Notes on a two-helix minibinder for a thiazoline-ring hydrolase

The target is L-2-amino-thiazoline-4-carboxylic acid hydrolase from Euryarchaeota; the chain used here may be only one domain of it. Its sequence is: MSFKSFLLKRLIVWDKIPYSLRWKKSVSGIGMIYLGALEMMQEKYGKDGVSNLNEIMYNIGFEQSTEILKMLGLKRDLEGCAYVLLAMHRIFGIKSKIVRKDDNKIVIHARKCRWGGHFKKWNARTCLSIDNYEAGLIEGILPFSEHIYTKRRSCGDNVCELIISFIDNNFDFPHSG

The site combines several kinds of surface. Helices supply the basic residues K47 and R125, the acidic D131 and E139, and the greasy L128. A strand runs from S145 to T150, with E146 and I148 along it. Loops add F144, R152, C155, I167 and F171, with F173 close by. A binder therefore meets charge at some points and bare hydrophobic surface at others.

The binder is a 63-residue minibinder whose two helices both face the target. Nothing described here has been made or tested in a laboratory: the structures and the effects on binding are all computed. The first parent sequence is: MTPEQREVIKDEIEILIARFANYRLKAVIAAEVNGDLNAAKRYEVVAYDYGENIRKLIDKLAA

In silico complex, binder last:
């Protein structure tokens, strides 16, 4: 038995594994579990299974949304939505930041992710599926908002670009023209 | 565009169609059940925006 192996066994027995390592392994574990669930739903039930998983993720985000906003002490507005997303991204090992903020639109970029680029099987379909959780969070916090990714690193883009928008009382329809 | 990229676009369109339909329904409920025409209008705008994003994805498939 190597000295490293002996030392690691003692850290395990005494519950002294570093918290940064626990966090990294937990995030990876969640990613592996989700990927496995998605693959099983596709394999066993096809598109209907995947659609149900997507809906489950949306509903979980929607149901958790107000509690997470309150826990973080954020206002129920578009900026509050953005900071909820940034906080959840940080927790799951996604580095994201606000790159543009307008009255009714916020653009968020993410350049690193502990799932995309680290798991061979993690691809754009996995991202599309799990991102329904984010849509649920935002739309649950702020009625008349929307959540759209316009760029995805898993699709070959240099960055993941998310746009969240809010339709206020004074919106002129159609907005684009 | 690879066959895999094409399938991803189709999957995203299906997700956005579900959101479009959801917000169309919310607009109807707001107007007809709650009598809230302002909320109904705003839900219709959200649905319209999801519809525009679906059109953009369809354009990518046609290109």
């Amino acid at each position: 038995m190597s000295f490293k192996s002996f030392l690691l066994k003692r850290l395990i027995v005494w519950d002294k594994i570093p918290y940064s390592l626990r966090w990294k392994k937990s995030v990876s574990g969640i990613g592996m579990i989700y990927l496995g669930a998605l693959e099983m739903m596709q394999e066993k039930y096809g598109k209907d299974g995947v659609s149900n998983l997507n809906e489950i993720m949306y509903n979980i985000g929607f149901e958790q949304s107000t509690e997470i906003l309150k826990m973080l002490g954020l206002k129920r507005d578009l900026e509050g939505c953005a900071y909820v997303l940034l906080a959840m991204h940080r927790i799951f090992g996604i580095k994201s930041k606000i790159v543009r903020k307008d009255d009714n639109k916020i653009v968020i970029h993410a350049r690193k992710c502990r799932w995309g680029g680290h798991f061979k099987k993690w691809n754009a379909r996995t991202c599309l599926s799990i991102d329904n959780y984010e849509a649920g969070l935002i739309e649950g916090i702020l009625p008349f908002s929307e959540h759209i990714y316009t760029k995805r690193r898993s699709c070959g883009d240099n960055v993941c670009e998310l746009i969240i928008s809010f339709i206020d009382n004074n919106f002129d329809f159609p907005h684009s023209g | 565009m690879t066959p895999e990229q094409r399938e991803v676009i189709k999957d995203e369109i299906e997700i956005l169609i579900a959101r479009f339909a959801n917000y169309r329904l919310k607009a109807v409920i707001a107007a007809e059940v709650n009598g809230d025409l302002n909320a109904a209008k705003r839900y219709e705008v959200v649905a319209y925006d999801y519809g525009e994003n679906i059109r953009k994805l369809i354009d990518k498939l046609a290109a």

The first mutant carries three swaps: I to Y at position 15, R to K at position 42 and D to P at position 49. In the parent sequence, I15 packs against the target's L128. R42 lies against F144 and N169, with H-bonds to N169 and to the backbone of I167. D49 packs on E146 despite the matching negative charge. The mutant scores far below the parent sequence, which stays in place. The model finds no dependable placement for it, so no new contacts can be read. Proline tends to break a helix, and position 49 is inside one, which may be part of the trouble.

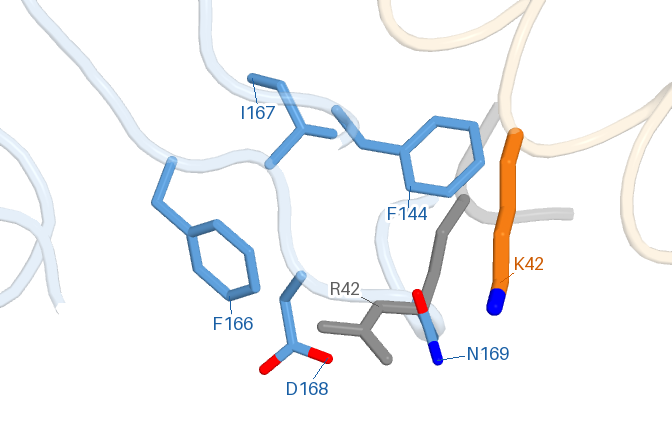
R to K at position 42, with the old side chain in gray, the new one in orange and target residues F144, F166, I167, D168 and N169 in blue. Each close-up shows one of several predicted models, with close polar atoms joined by dashes; the text counts only contacts that most of the models share.

The next mutant combines I to K at position 15, N to Q at position 38 and R to K at position 42. The old I15 and R42 contacts are those just described, while N38 only grazes N169. Together the swaps are predicted to destabilize the complex, and the parent sequence is kept. The binder settles in a different pose, where K15 has little hold on L128, Q38 has no lasting contact and K42 packs on I167 alone. Lysine has fewer H-bonding groups than arginine, which may explain the thinner contacts at 42, though the shifted pose clouds the comparison.

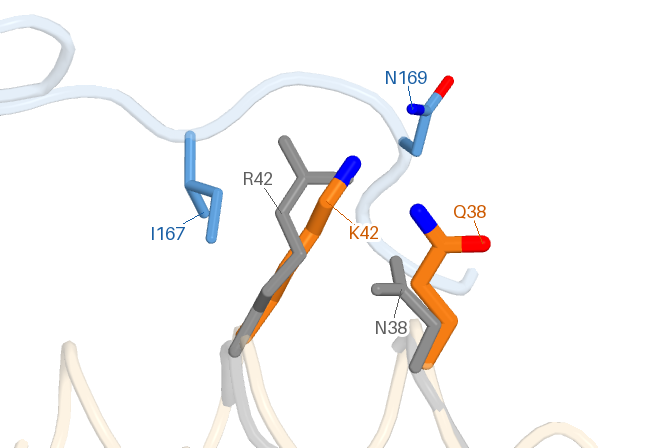
R to K at position 42 and N to Q at position 38, with the old binder laid onto the new pose, near target residues I167 and N169.

Now the first helix: E to N at position 7, D to Q at position 11 and E to M at position 12. E7 has no steady contact with the target. D11 forms salt bridges with K47 and R125, and E12 packs on L128 while pairing with R152. Predicted affinity decreases sharply, so none of the three is carried forward. The new interface can't be modelled reliably. One plausible cost is the lost negative charge at 11, opposite two basic residues, but the trio doesn't isolate it.

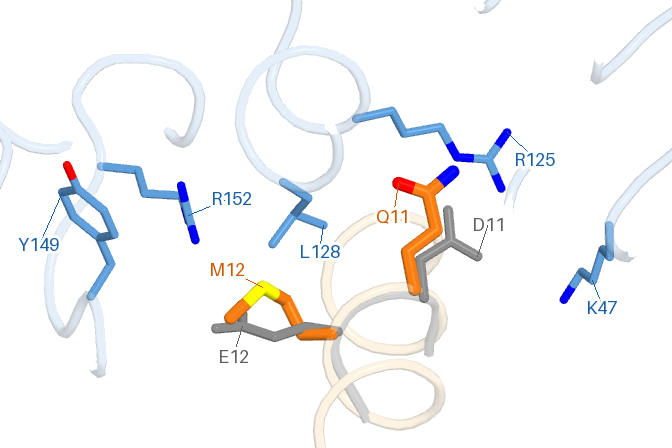
E to M at position 12 and D to Q at position 11, laid onto the parent's pose, near target residues K47, R125, L128, Y149 and R152.

A single swap follows, Q to H at position 5, near the start of the first helix. Q5 only brushes the target's C155. The H5 mutant scores above the parent sequence and replaces it. H5 now packs on C155, probably because its aromatic ring offers a broader face than glutamine's amide. Elsewhere, R42 gains packing on I167 and an H-bond to the backbone of D168, and V46 comes to rest on E146.

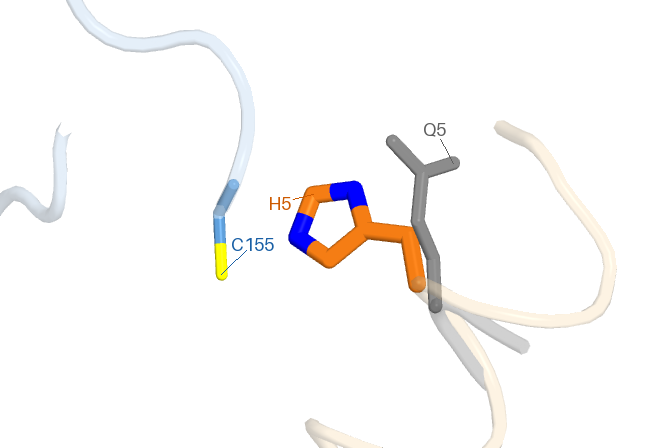
Q to H at position 5, beside target residue C155.

Another single swap puts R in place of K at position 41, on the second helix, where the lysine lightly touches F171. The predicted effect is close to nil, and the parent sequence stands. R41 does pack more fully on F171, yet the gain doesn't show in the ranking. Both side chains are long and positively charged, so a small difference is unsurprising.

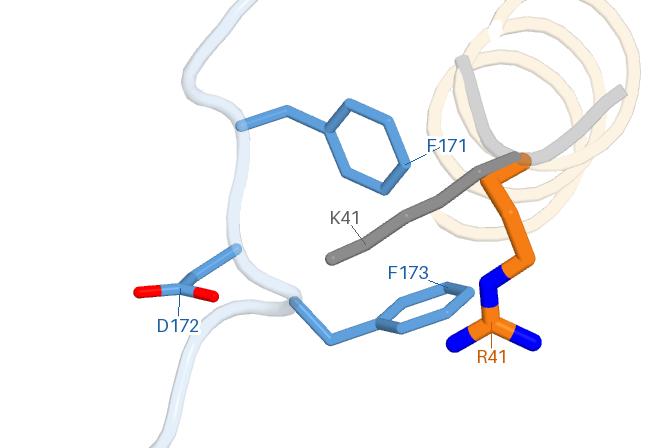
K to R at position 41, near target residues F171, D172 and F173.

The next mutant takes D to S at position 11, R to G at position 42 and Y to F at position 50. D11 now pairs with R125 only. R42 packs on F144, I167, D168 and N169 and H-bonds to N169 and to the backbones of I167 and D168. Y50 packs on E146 and I148, with H-bonds to E139 and to the backbone of H147. The trio is predicted to destabilize the complex severely and is dropped. No trustworthy contacts emerge. Glycine has no side chain to replace any of arginine's many contacts, a likely share of the loss.

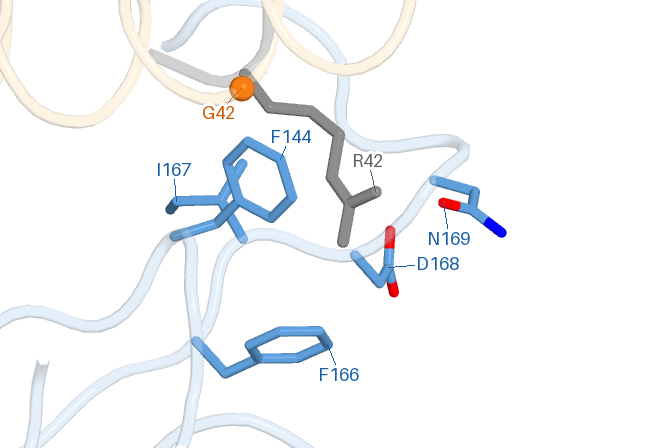
R to G at position 42, laid onto the parent's pose, near target residues F144, F166, I167, D168 and N169.

Three more swaps come together: E to L at position 12, A to V at position 39 and Y to F at position 48. E12 packs on L128, A39 sits against F144, and Y48 packs on F173 and P174 with an H-bond to the backbone of H175. This mutant scores far below the parent sequence, which remains unchanged. Its placement is too uncertain to show what the new residues touch. Phenylalanine lacks the hydroxyl needed for the H-bond at 48, which may contribute.

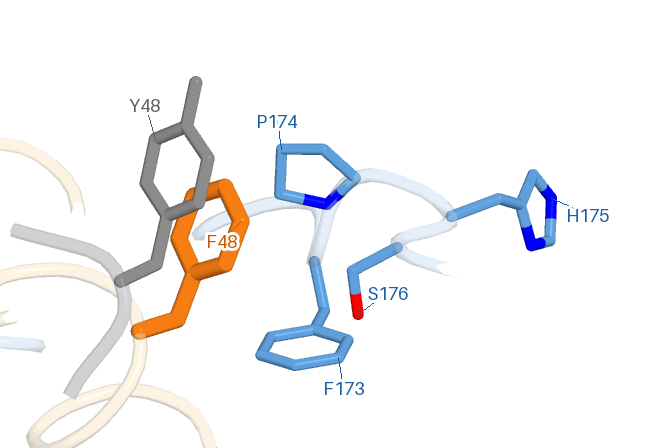
Y to F at position 48, near target residues F173, P174, H175 and S176.

Position 12 comes up again, this time E to A, along with I to E at position 17 and V to I at position 46. E12 packs on L128, I17 has no steady contact, and V46 packs on F144 and E146. Predicted affinity increases by a large margin, and all three swaps enter the parent sequence. A12 makes only slight contact with L128 and R152, and E17 still makes none that lasts. I46 keeps F144 and exchanges E146 for I167, a greasy partner that its extra carbon may help it reach. H5 also gains G156, and V8 moves from L128 to S154 and C155, while R42 gives up D168's backbone and N169. The contacts don't show which swap matters most.

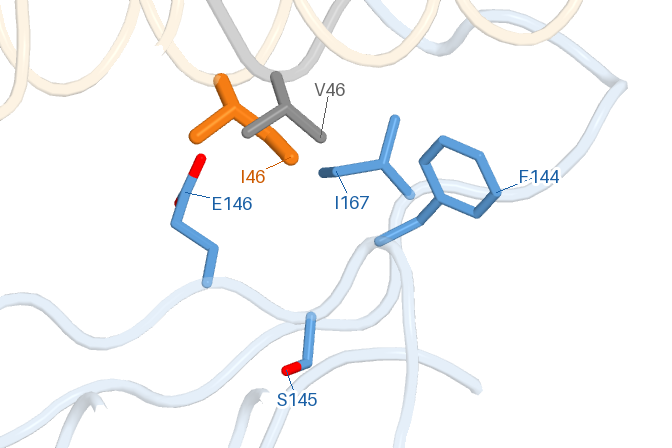
V to I at position 46, near target residues F144, S145, E146 and I167.

The following mutant has V to I at position 8, Y to F at position 23 and Y to F at position 43. V8 packs on A124, S154 and C155; Y23 packs on E139 and H-bonds to it; Y43 lies against F144. The combination scores below the parent sequence and goes no further. F43 keeps F144, and F23 keeps its packing but not its H-bond. I8 holds only A124, and H5 and I9 both come away from C155, although A12 gains L128. The bulkier residue at 8 may spoil the fit around that cysteine.

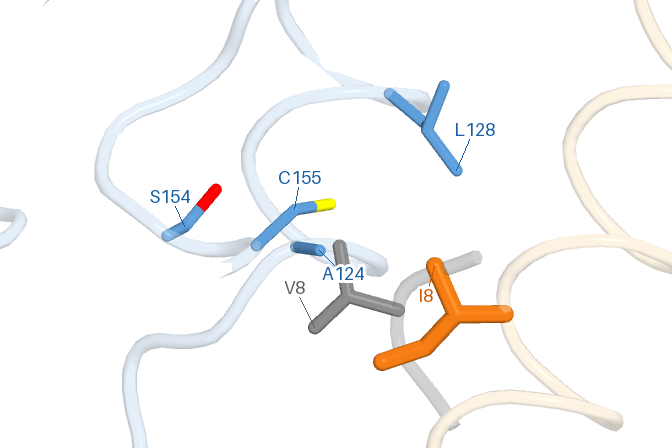
V to I at position 8, near target residues A124, L128, S154 and C155.

On the second helix, one mutant joins A to V at position 39, I to H at position 46 and D to S at position 49. A39 packs on F144, I46 on F144 and I167, and D49 on E146, a neighbor of like charge. The complex is predicted to be strongly destabilized, and the parent sequence holds. The computed pose is too unsure to yield contacts. Histidine is more polar than isoleucine and probably suits the greasy spot at 46 less well.

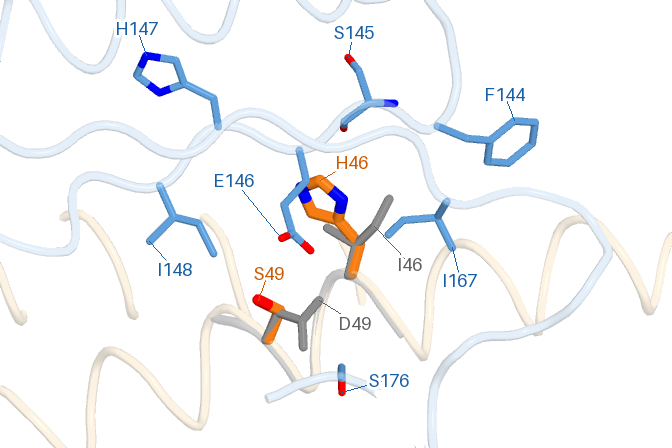
I to H at position 46 and D to S at position 49, laid onto the parent's pose, near target residues F144, S145, E146, H147, I148, I167 and S176.

Next, D to N at position 11 is tried alone. D11 forms a salt bridge with R125 and packs on L128. This one swap lowers predicted affinity drastically, so the aspartate stays. The model no longer places the binder dependably. Asparagine is almost the same size as aspartate but carries no charge, so the likeliest loss is the attraction to R125.

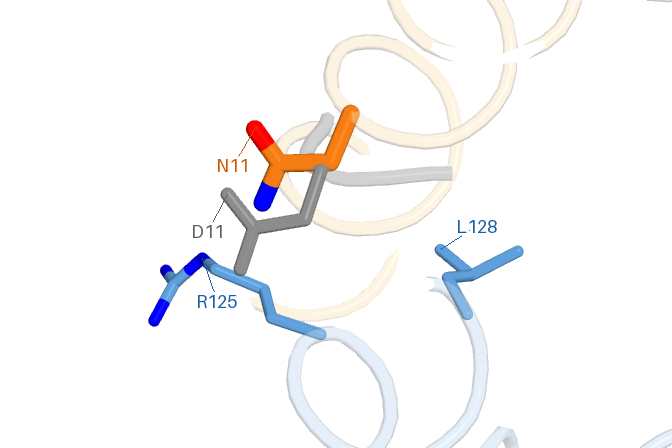
D to N at position 11, near target residues R125 and L128.

A trio revisits the second helix: A to F at position 39, I to L at position 46 and D to I at position 49. The old contacts are unchanged, with A39 on F144, I46 on F144 and I167, and D49 on E146. The mutant scores far below the parent sequence and is set aside, again without a readable interface. Phenylalanine is much larger than alanine and may not fit against F144, but the three effects can't be separated.

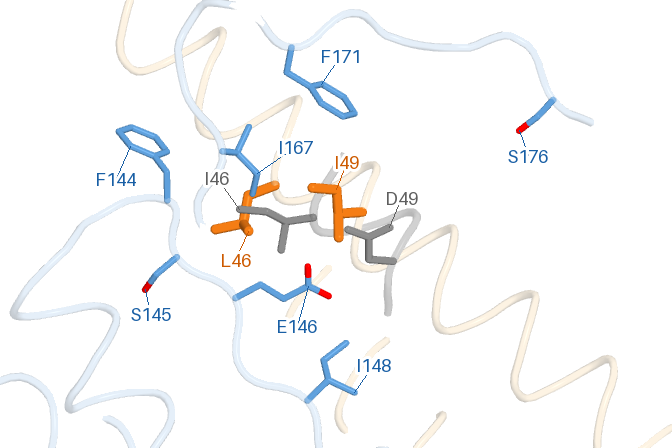
I to L at position 46 and D to I at position 49, near target residues F144, S145, E146, I148, I167, F171 and S176.

Position 11 returns by itself, now D to G, with the same R125 and L128 contacts at stake. The swap is predicted to destabilize the complex by a wide margin, and D11 is retained. Here some contacts can be read: G11 scarcely meets R125, H5 loses G156, and V8 trades S154 and C155 for N123. I15 picks up R125 and S129, which evidently doesn't compensate. Glycine has neither the charge nor the side chain to hold R125.

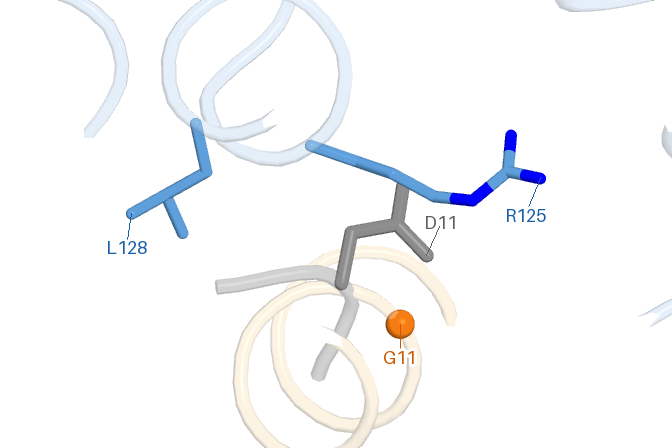
D to G at position 11, near target residues R125 and L128.

Another trio changes A to L at position 39, Y to V at position 43 and Y to F at position 50. A39 and Y43 both pack on F144, while Y50 packs on I148 and H-bonds to the backbone of H147. Predicted affinity decreases steeply, and no swap is kept. The pose is too doubtful for new contacts to be listed. Losing the hydroxyl at 50 removes the means of making that H-bond, one probable cost among three changes.

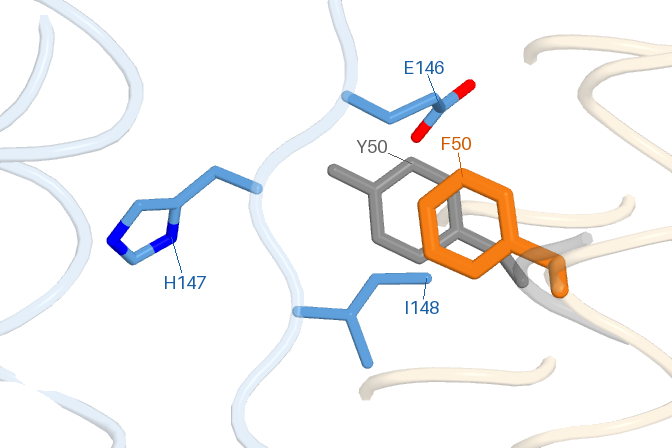
Y to F at position 50, near target residues E146, H147 and I148.

The next mutant carries H to T at position 5, R to K at position 19 and K to F at position 41. H5 packs on C155 and G156, and K41 on F171. R19 forms a salt bridge with D131 and H-bonds to N132 and to the backbones of D131 and H147. The set scores far below the parent sequence, which is retained. T5 finds no steady partner, F41 still packs on F171, and K19 keeps only its H-bond to N132. V8 also leaves S154 and C155, and D11 leaves L128, despite small gains by I15, L16 and N38. Lysine keeps arginine's charge but has fewer H-bonding groups, which fits the losses at 19.

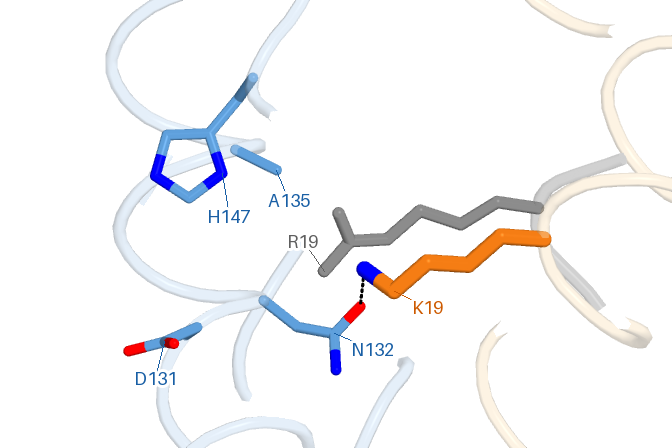
R to K at position 19, near target residues D131, N132, A135 and H147.

Position 5 changes again, H to E, with A to Q at position 12 and N to R at position 53. H5 packs on C155 and G156, A12 makes slight contact with L128 and R152, and N53 packs on I148. The complex is predicted to be greatly destabilized, and the parent sequence is untouched. The model gives no reliable view of the new contacts. Arginine is larger than asparagine and charged, perhaps a poor match for I148.

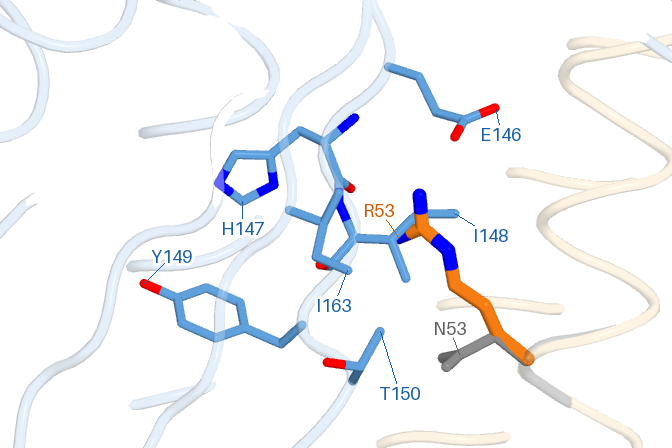
N to R at position 53, laid onto the parent's pose, near target residues E146, H147, I148, Y149, T150 and I163.

The next mutant brings V to G at position 8, L to F at position 16 and Y to H at position 23. V8 packs on A124, S154 and C155, L16 has no steady contact, and Y23 packs on E139 and H-bonds to it. Together they are predicted to stabilize the complex, and all three join the parent sequence. G8 and H23 keep only faint contact with their old partners. F16, however, packs on I148, its larger aromatic side chain probably supplying the reach. A12 now packs on R152, and K60 H-bonds to the backbone of C155. The trio's gain can't be assigned to one swap.

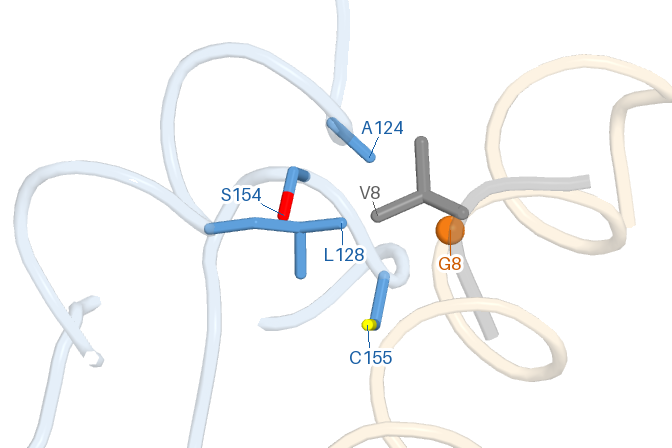
V to G at position 8, near target residues A124, L128, S154 and C155.

That mutant is the best design overall. It differs from the starting sequence by Q5H, V8G, E12A, L16F, I17E, Y23H and V46I, its predicted affinity is far higher, and its interface is modelled with confidence. Its sequence is: MTPEHREGIKDAIEIFEARFANHRLKAVIAAEVNGDLNAAKRYEVIAYDYGENIRKLIDKLAA

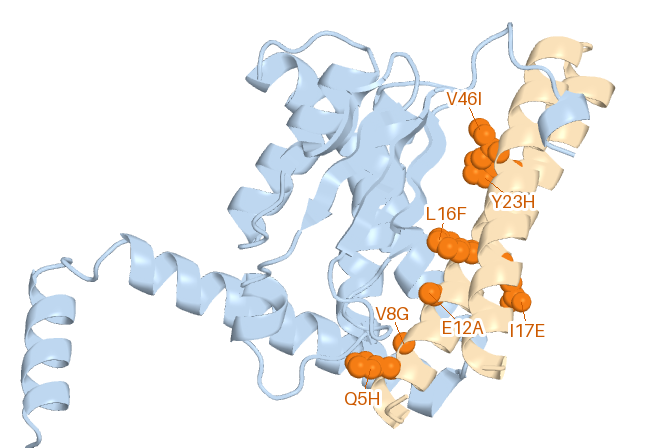
The whole final complex, with the target in pale blue, the binder in pale orange and the side chains that differ from the start as orange spheres.

What does this target want from a binder? The clearest answer is an acid at position 11, facing R125. Asparagine and glycine each do great predicted harm there on their own, and serine and glutamine appear only in mutants that fare just as badly. Histidine at position 5, against C155, is the one gain seen from a single swap.

Elsewhere the evidence comes from grouped swaps and is softer. The predictions favor arginine at 19, for D131, N132 and H147, and at 42, for F144, I167 and N169; lysine at either place appears only in losing groups. They favor tyrosine at 50, where an H-bond to the backbone of H147 accompanies packing on I148. Near F144, they favor small alanine at 39, an aromatic residue at 43 and isoleucine at 46. Phenylalanine at 16 adds cover for I148.

Some positions seem to want less. Alanine at 12 and glycine at 8 both belong to improved designs, while larger residues tried there in their place do not. At 41, lysine and arginine are predicted to be nearly equal.

The predictions advise against neutralizing position 11, enlarging position 39 or putting a polar residue at 46. They also favor leaving D49 alone: it sits near E146 with the same charge, yet every group that replaces it fares far worse, for reasons the contacts don't settle.